# A nanobody against Rubritalea 8-oxo-dGTP diphosphatase

Let us begin with the surface the binder covered: a patch of beta strands, their neighbouring loops and the end of a helix on 8-oxo-dGTP diphosphatase from Rubritalea. It offered hydrophobic side chains alongside a pair of glutamines and a pair of arginines.

The target sequence was: MPTDSRMSAEISSEARIMEVVCAVLFDQQGKVLVCQRPEGKMLAGKWEFPGGKVDAGESFEEALHREMHEELDCEVLIRRKLSPVLHAYESLTIRLHPFVCSLGEDLPRALEHAAISWVESSELNNLDLACADREIANELLLSS

The starting nanobody, of 112 residues, was: EVQLVESGGGLVQAGGSLRLSCVASGIDLSDTDLAWYRQPPGNERDWVATIMDESLNYADSVKGRFTVSRDNAKNTLYLQMNSLEPEDTATYYCWDFVYLIWGQGTLVTVSS

Computed backbone of the complex, before any changes:
């Protein structure tokens, strides 16, 4: 559900867009990290690329590094920003900003997710991904 | 525009060797991370080897037989394949992790 209101020239019925960042994080074997959403959250049990909401006053890169530390206890090297994905859920629209990343020295640990997994990009079709994350996965597969 | 073009594939007898090349244009190989993949006939693409920064990593099935190298002056990634086996028959692709692009592939056929 929307948690904020938008105060532009429009009517009060407008949905709010939430800015979210995520990492398309490759390991040294070319596998990509996916994380399973925990119980008690929206889309529980679905898989996603790790990330989260951008806080007030943060850049997208700052948010990404903060989320990687908070969720996975790891550092990443940001290599490139991908085109954002806009996805409307029933009561909430998100704008997902994906970043291609390579893994630093520390291995990720599941601090908040139900599970984490390193998968081949080709295996992304077999995962129950959240809708916005599916669009990113499709771009990875179409590049093949 | 960014392009990767593989070459060097062909027919080789088991036990033989081939060297594949992946020439990049529109990017400097020193500024990116690269991999070799292969797609056996009727199967999905499999990871073969990765070069990230200065780290080299190989799939277990090719360790000790395949060697990746990079010549930044020629903007070329190489895959030296030795002791080839029929199971190595595949179309070989290079992949760029930063720009998310594939080459068009080069076919390697290893006869028994």
């Amino acid at each position: 559900m929307p948690t904020d209101s938008r105060m532009s020239a429009e009517i009060s019925s407008e949905a709010r867009i939430m800015e979210v960042v995520c990492a398309v994080l490759f390991d040294q074997q070319g596998k990509v990290l996916v994380c399973q959403r925990p119980e008690g959250k929206m889309l529980a049990g679905k898989w996603e690329f790790p990330g989260g909401k951008v806080d007030a006053g943060e850049s997208f890169e700052e948010a990404l590094h903060r989320e990687m530390h908070e969720e996975l206890d790891c550092e990443v090297l940001i290599r490139r920003k991908l085109s954002p994905v806009l996805h409307a859920y029933e009561s909430l629209t998100i704008r997902l900003h994906p970043f291609v990343c390579s893994l630093g020295e520390d291995l990720p640990r599941a601090l908040e997710h139900a599970a984490i997994s390193w998968v081949e990009s080709s295996e992304l079709n077999n995962l129950d991904l959240a809708c916005a994350d599916r669009e990113i996965a499709n771009e990875l597969l179409l590049s093949s | 525009e960014v392009q990767l073009v593989e070459s060097g594939g062909g027919l080789v007898q088991a036990g033989g060797s081939l060297r594949l090349s992946c020439v990049a244009s529109g990017i400097d190989l020193s500024d990116t991370d690269l991999a070799w993949y292969r797609q056996p006939p009727g199967n999905e693409r499999d990871w073969v080897a990765t070069i990230m920064d200065e780290s080299l990593n190989y799939a277990d099935s090719v360790k000790g037989r395949f060697t990746v190298s990079r010549d930044n002056a020629k903007n070329t990634l190489y895959l030296q394949m030795n002791s080839l086996e029929p199971e190595d028959t595949a179309t070989y692709y290079c992949w760029d992790f930063v720009y998310l692009i594939w080459g068009q592939g080069t076919l390697v056929t290893v006869s028994s």

Every structure and binding change here came from computer prediction, and none was measured. Each trial mutated the best design so far, which I will call the reference. Residues are numbered sequentially along each chain, without an antibody numbering scheme.

## The glutamine loop and its surroundings

Trial 1 made the mutation N57F in the binder's CDR2, and owing to it the complex was predicted to strengthen. The asparagine had hydrogen bonded to target Q28 and rested against it. Phenylalanine gave up the bond but kept the packing, so a broad ring may have suited that glutamine better than a small amide did. This became the reference.

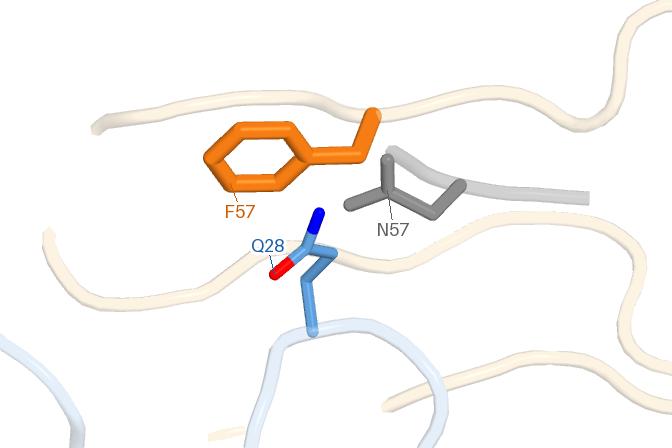
N57F beside target Q28, with the old side chain in gray, the new one in orange and the target in blue. In every panel, a dashed line is a polar contact in that particular model; a bond that most other predictions lack is treated as absent in the text.

Trial 2 tested D33Y in CDR1, and the predicted binding outlook was strongly negative. The aspartate had formed a salt bridge with target R79 and a hydrogen bond with target S102. The variant could not be placed reliably on the target. Lost charge, added bulk or both may have been responsible.

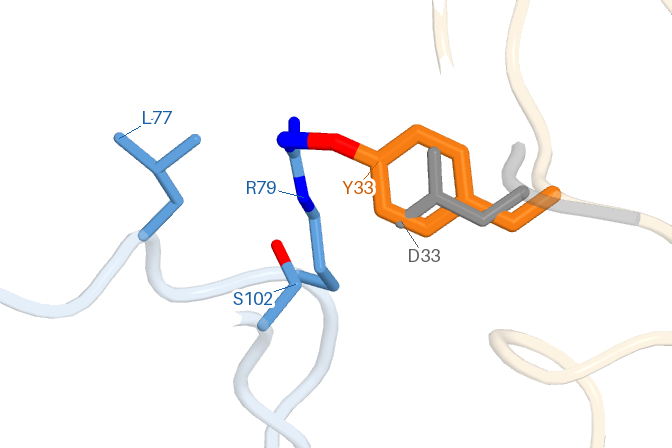
D33Y with target L77, R79 and S102.

In trial 3, the T50I variant's affinity was estimated to be far below that of the reference. This CDR2 threonine had lain against target Q28 and hydrogen bonded to its backbone. No dependable binding arrangement emerged with isoleucine, which is larger and lacks the hydroxyl that probably suited this spot.

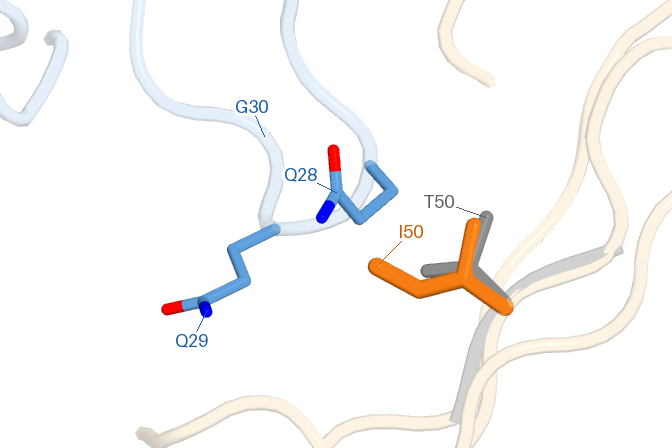
T50I laid onto the earlier design's pose, near target Q28, Q29 and G30.

In trial 4, the binder bearing M52L in CDR2 and F97S in CDR3 was predicted to engage the target far less tightly than the reference. Binder M52 had touched target Q28, while binder F97 had covered target F26 and G30. The new complex was too uncertain to read. Serine offered much less hydrophobic surface, but either mutation could have done the damage.

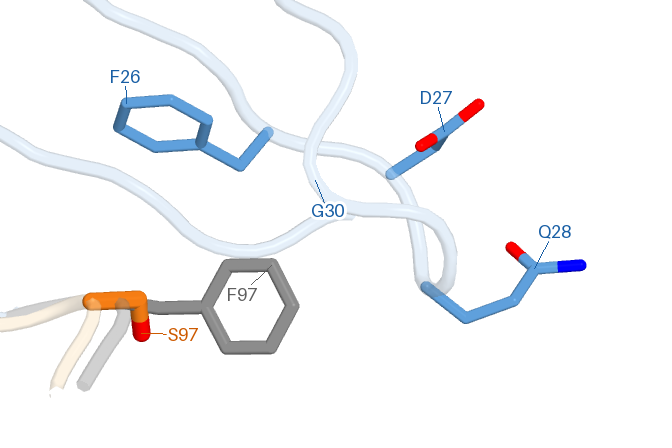
F97S with target F26, D27, Q28 and G30.

Trial 5 introduced F57L, and the computed verdict was much worse binding. The ring had rested on target Q28, and with leucine the binder found no convincing position. Since asparagine had been workable here, hydrophobicity alone seemed insufficient. Perhaps Q28 favored a flat partner, whether amide or ring.

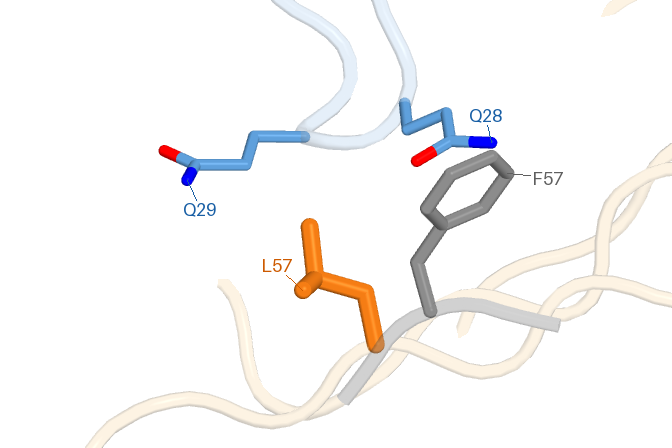
F57L near target Q28 and Q29.

## The hydrophobic patch and the strand beside CDR3

Trial 6 made L100S, which left predicted affinity greatly diminished. This CDR3 leucine had nestled against target F26 and L140, with a backbone hydrogen bond to target S143. The variant gave no trustworthy structure of the complex. Serine could in principle keep a backbone bond, so the missing hydrophobic side chain was the likelier cause.

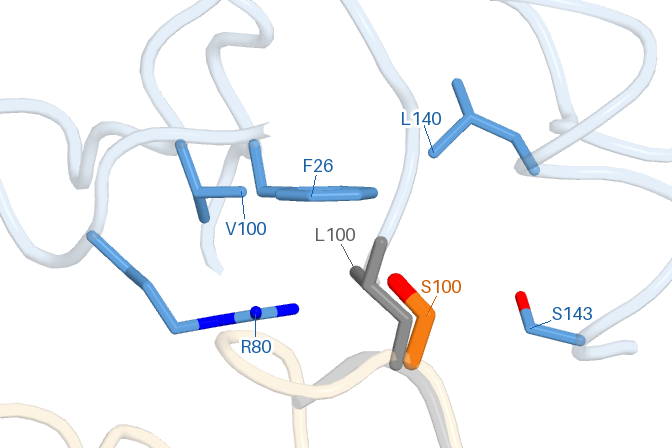
L100S laid onto the earlier design's pose, among target F26, R80, V100, L140 and S143.

Trial 7 combined W95L and Y99R in CDR3, and with this pair the modelled complex weakened sharply. Binder W95 had only grazed target S143, and binder Y99 had leaned on target R80. How the variant would sit remained unresolved. Two neighbouring arginines might have repelled each other, although the loss of tryptophan's bulk could also have mattered.

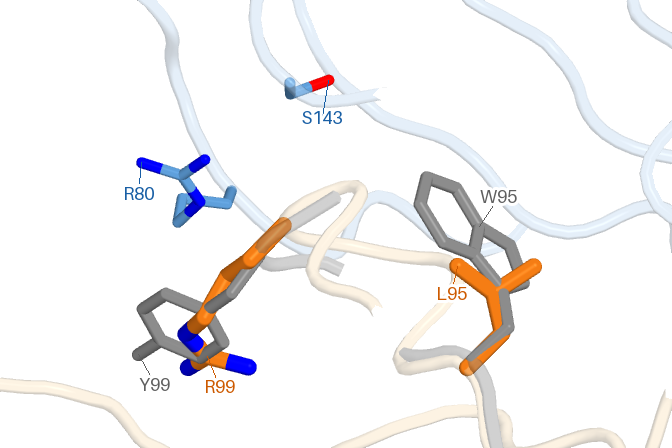
W95L and Y99R laid onto the earlier design's pose, with target R80 and S143.

Trial 8 tested Y99D, and the predicted outlook was negative. The tyrosine's packing on target R80 gave way to a backbone hydrogen bond with that residue, and binder L100 gained contact with target V100. No salt bridge appeared despite the opposite charges, suggesting that a ring alongside this arginine was worth more than an acid.

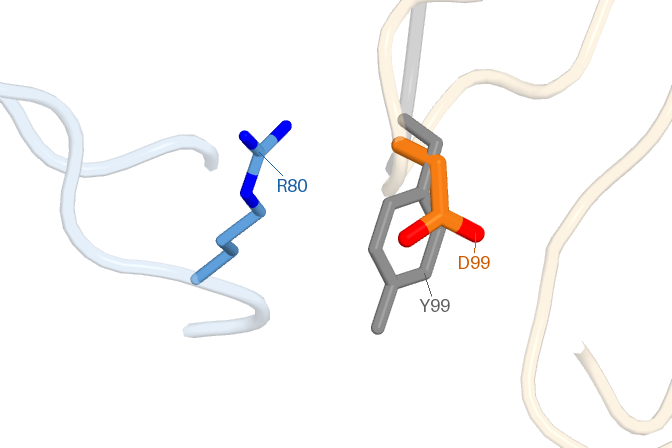
Y99D beside target R80.

## The charged rim facing CDR1 and CDR2

In trial 9, the D31P variant's affinity was estimated to be close to that of the reference. The CDR1 aspartate had made a backbone hydrogen bond to target R79, which proline merely brushed, while binder D53 picked up contact with target L77. The bond was either dispensable or compensated. The reference still carried only N57F.

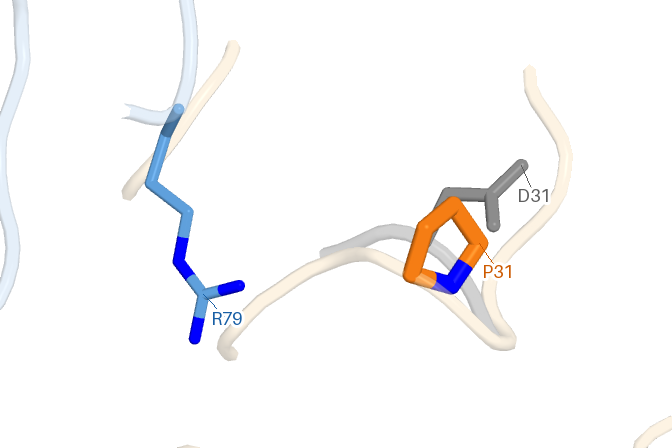
D31P beside target R79.

In trial 10, the binder bearing S55K in CDR2 was predicted to hold the target more tightly than the reference did. Serine had made no lasting contact, whereas the longer, positively charged lysine reached target E105 and formed a salt bridge. Binder M52 also gained packing against target D27. The new charge pair plausibly extended the interface, and S55K was carried forward.

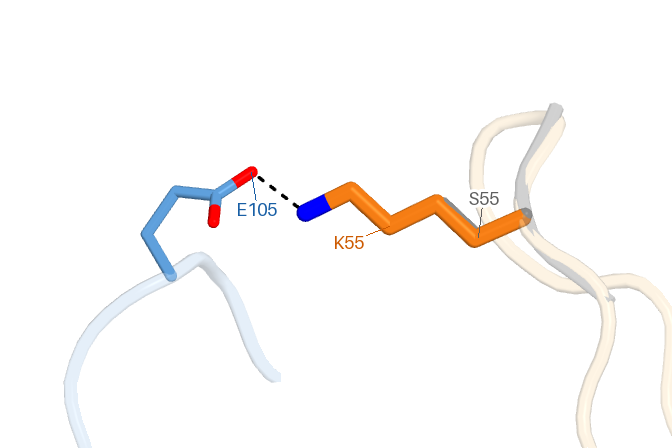
S55K with target E105.

## The centre, between CDR2 and CDR3

Trial 11 paired M52L with V98I, and the computed verdict was a large loss of binding. In CDR3, isoleucine preserved valine's packing on target R79 and R80 and its backbone hydrogen bond to R80. At binder position 52, methionine had spanned target D27, Q28 and S102, but leucine reached only Q28. That pointed toward the shorter, branched leucine, without ruling out a cost from isoleucine.

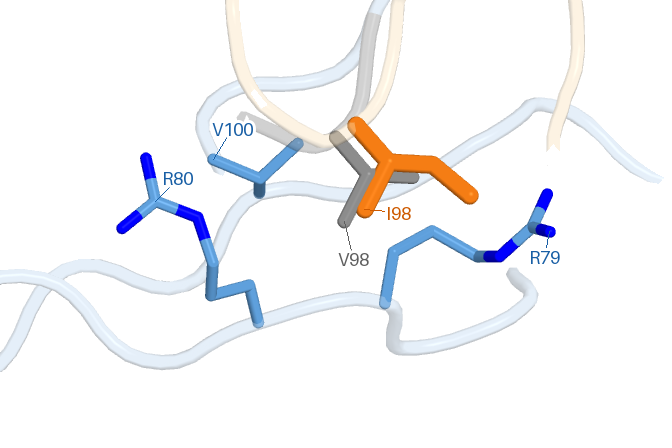
V98I with target R79, R80 and V100.

Trial 12 combined M52F and F97L, and predicted affinity fell far below the reference. Binder F52 kept methionine's partners and added target L103, but L97 only skimmed target F26, D27, G30 and V100. Binder W95 settled against F26 and G30, which F97 had covered, and framework W47 lost a hydrogen bond to the target's Q28 backbone. The added contacts apparently failed to offset the losses, though neither mutation could be singled out.

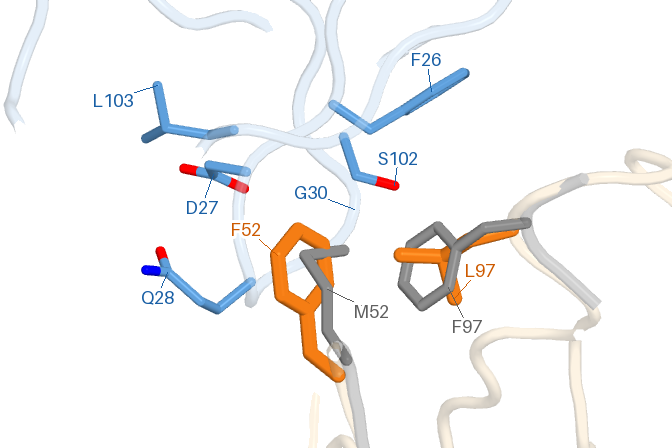
M52F and F97L with target F26, D27, Q28, G30, S102 and L103.

Trial 13 brought together D33V and F97M, and owing to the pair the complex was predicted to strengthen. Valine surrendered the aspartate's bonds to target R79 and S102, scarcely reaching R79, but binder D53 took over the salt bridge. Methionine kept contact with target F26 while leaving G30, and binder W95 now packed against both. The binder also lost W47's bond to the target's Q28 backbone and M52's contact with target D27.

Notice that position 33 did not strictly need a charge, so tyrosine's earlier trouble may have involved its size. Both mutations entered the reference.

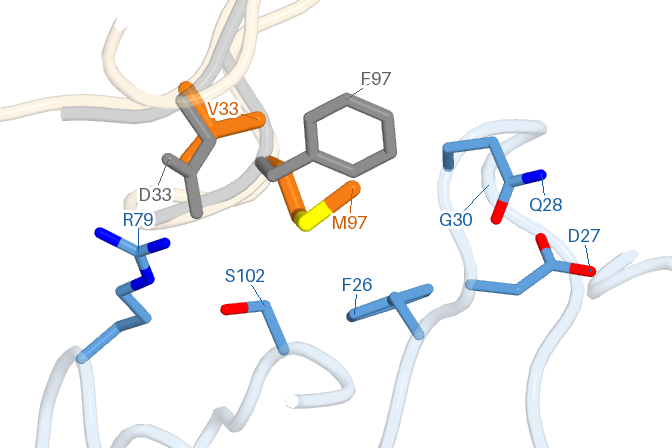
D33V and F97M with target F26, D27, Q28, G30, R79 and S102.

## Around target F26 and the arginine pair

Trial 14 tested W95S with L100E, and the predicted outlook was strongly negative. Binder W95 had covered target F26 and G30, and binder L100 had sat among target F26, L82 and L140. No reliable placement was found for the variant. Shrinking the tryptophan and bringing a charge into hydrophobic surroundings were both plausible causes.

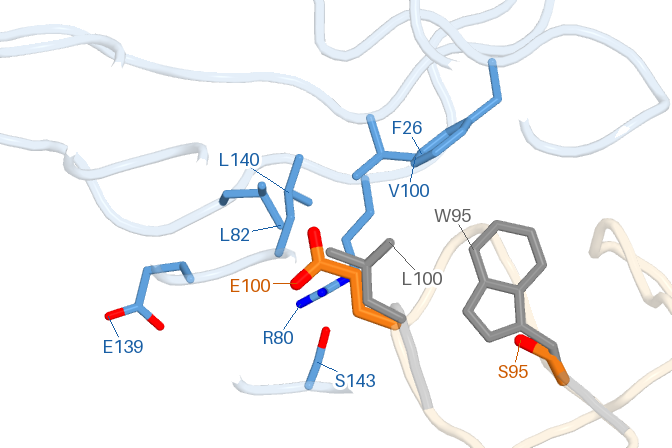
W95S and L100E laid onto the earlier design's pose, with target F26, R80, L82, V100, E139, L140 and S143.

In trial 15, the variant with D53L and F57L had an estimated affinity far lower than the reference's. Binder L53 could not keep the salt bridge to target R79 and made only glancing contact with it and target L77. Binder L57 still lay against target Q28. The lost bridge probably hurt, but F57L alone had already fared badly in an earlier design.

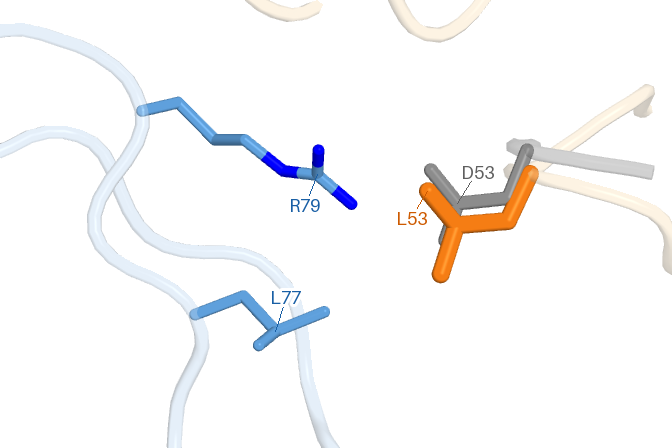
D53L near target L77 and R79.

In trial 16, the binder bearing the reversal M97F was expected to bind far less tightly than the reference. Methionine had packed against target F26 alone, while phenylalanine touched F26, Q28 and G30, so the contacts did not explain the drop. The comparison did isolate a preference for methionine when binder V33 was present, perhaps because a flexible chain fitted more easily.

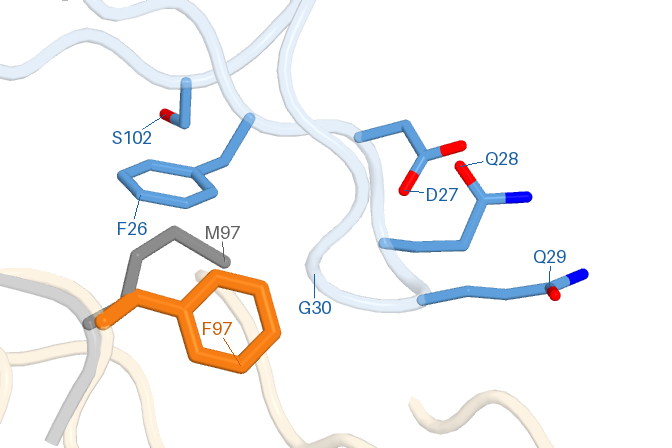
M97F with target F26, D27, Q28, Q29, G30 and S102.

Trial 17 made Y99W, and computed binding held about steady. Tryptophan rested on target R80 as tyrosine had, suggesting that either aromatic face could serve. The reference kept its tyrosine.

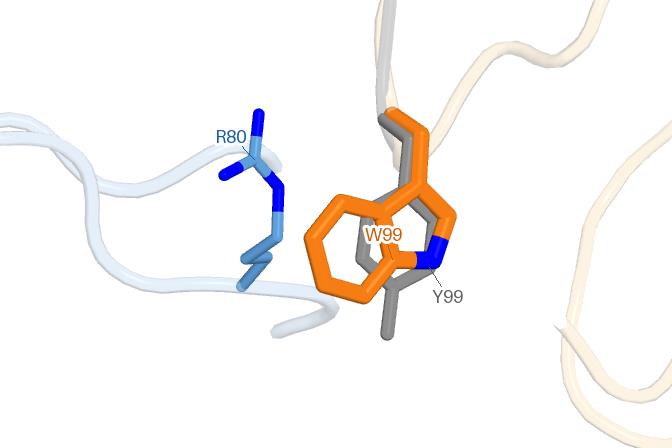
Y99W beside target R80.

## The interface as a whole

The best design overall came from trial 13 and carried D33V, S55K, N57F and F97M. It was predicted to bind far better than the starting nanobody, with a confidently modelled interface.

Its sequence was: EVQLVESGGGLVQAGGSLRLSCVASGIDLSDTVLAWYRQPPGNERDWVATIMDEKLFYADSVKGRFTVSRDNAKNTLYLQMNSLEPEDTATYYCWDMVYLIWGQGTLVTVSS

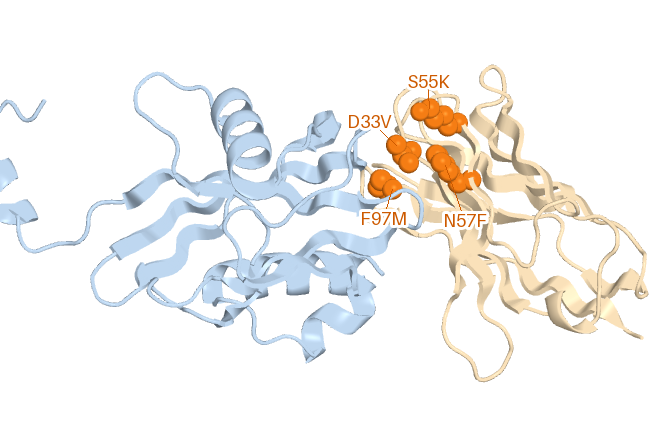
The final complex, with the target in pale blue, the binder in pale orange and the side chains changed from the start as orange spheres.

So what did this target want? In the binder's CDR3, the predictions favored hydrophobic cover for target F26 and its neighbours: L100, W95 and, alongside V33, methionine at 97. Binder V98 lay along the arginine pair, and position 99 did best with an aromatic ring against target R80.

In CDR2, they favored surrounding target Q28 with a hydrogen-bonding threonine at 50, a phenylalanine at 57 and probably a methionine at 52. At the rim they favored complementary charges, with binder K55 facing target E105 and an acid, finally binder D53, facing target R79.

The choices to avoid, by these predictions, were tyrosine at binder position 33, isoleucine at 50, leucine at 57, aspartate at 99 and a small polar residue at 100. Replacing M52, shrinking W95 or putting a charge at 100 also looked risky, although those were tested only alongside other mutations.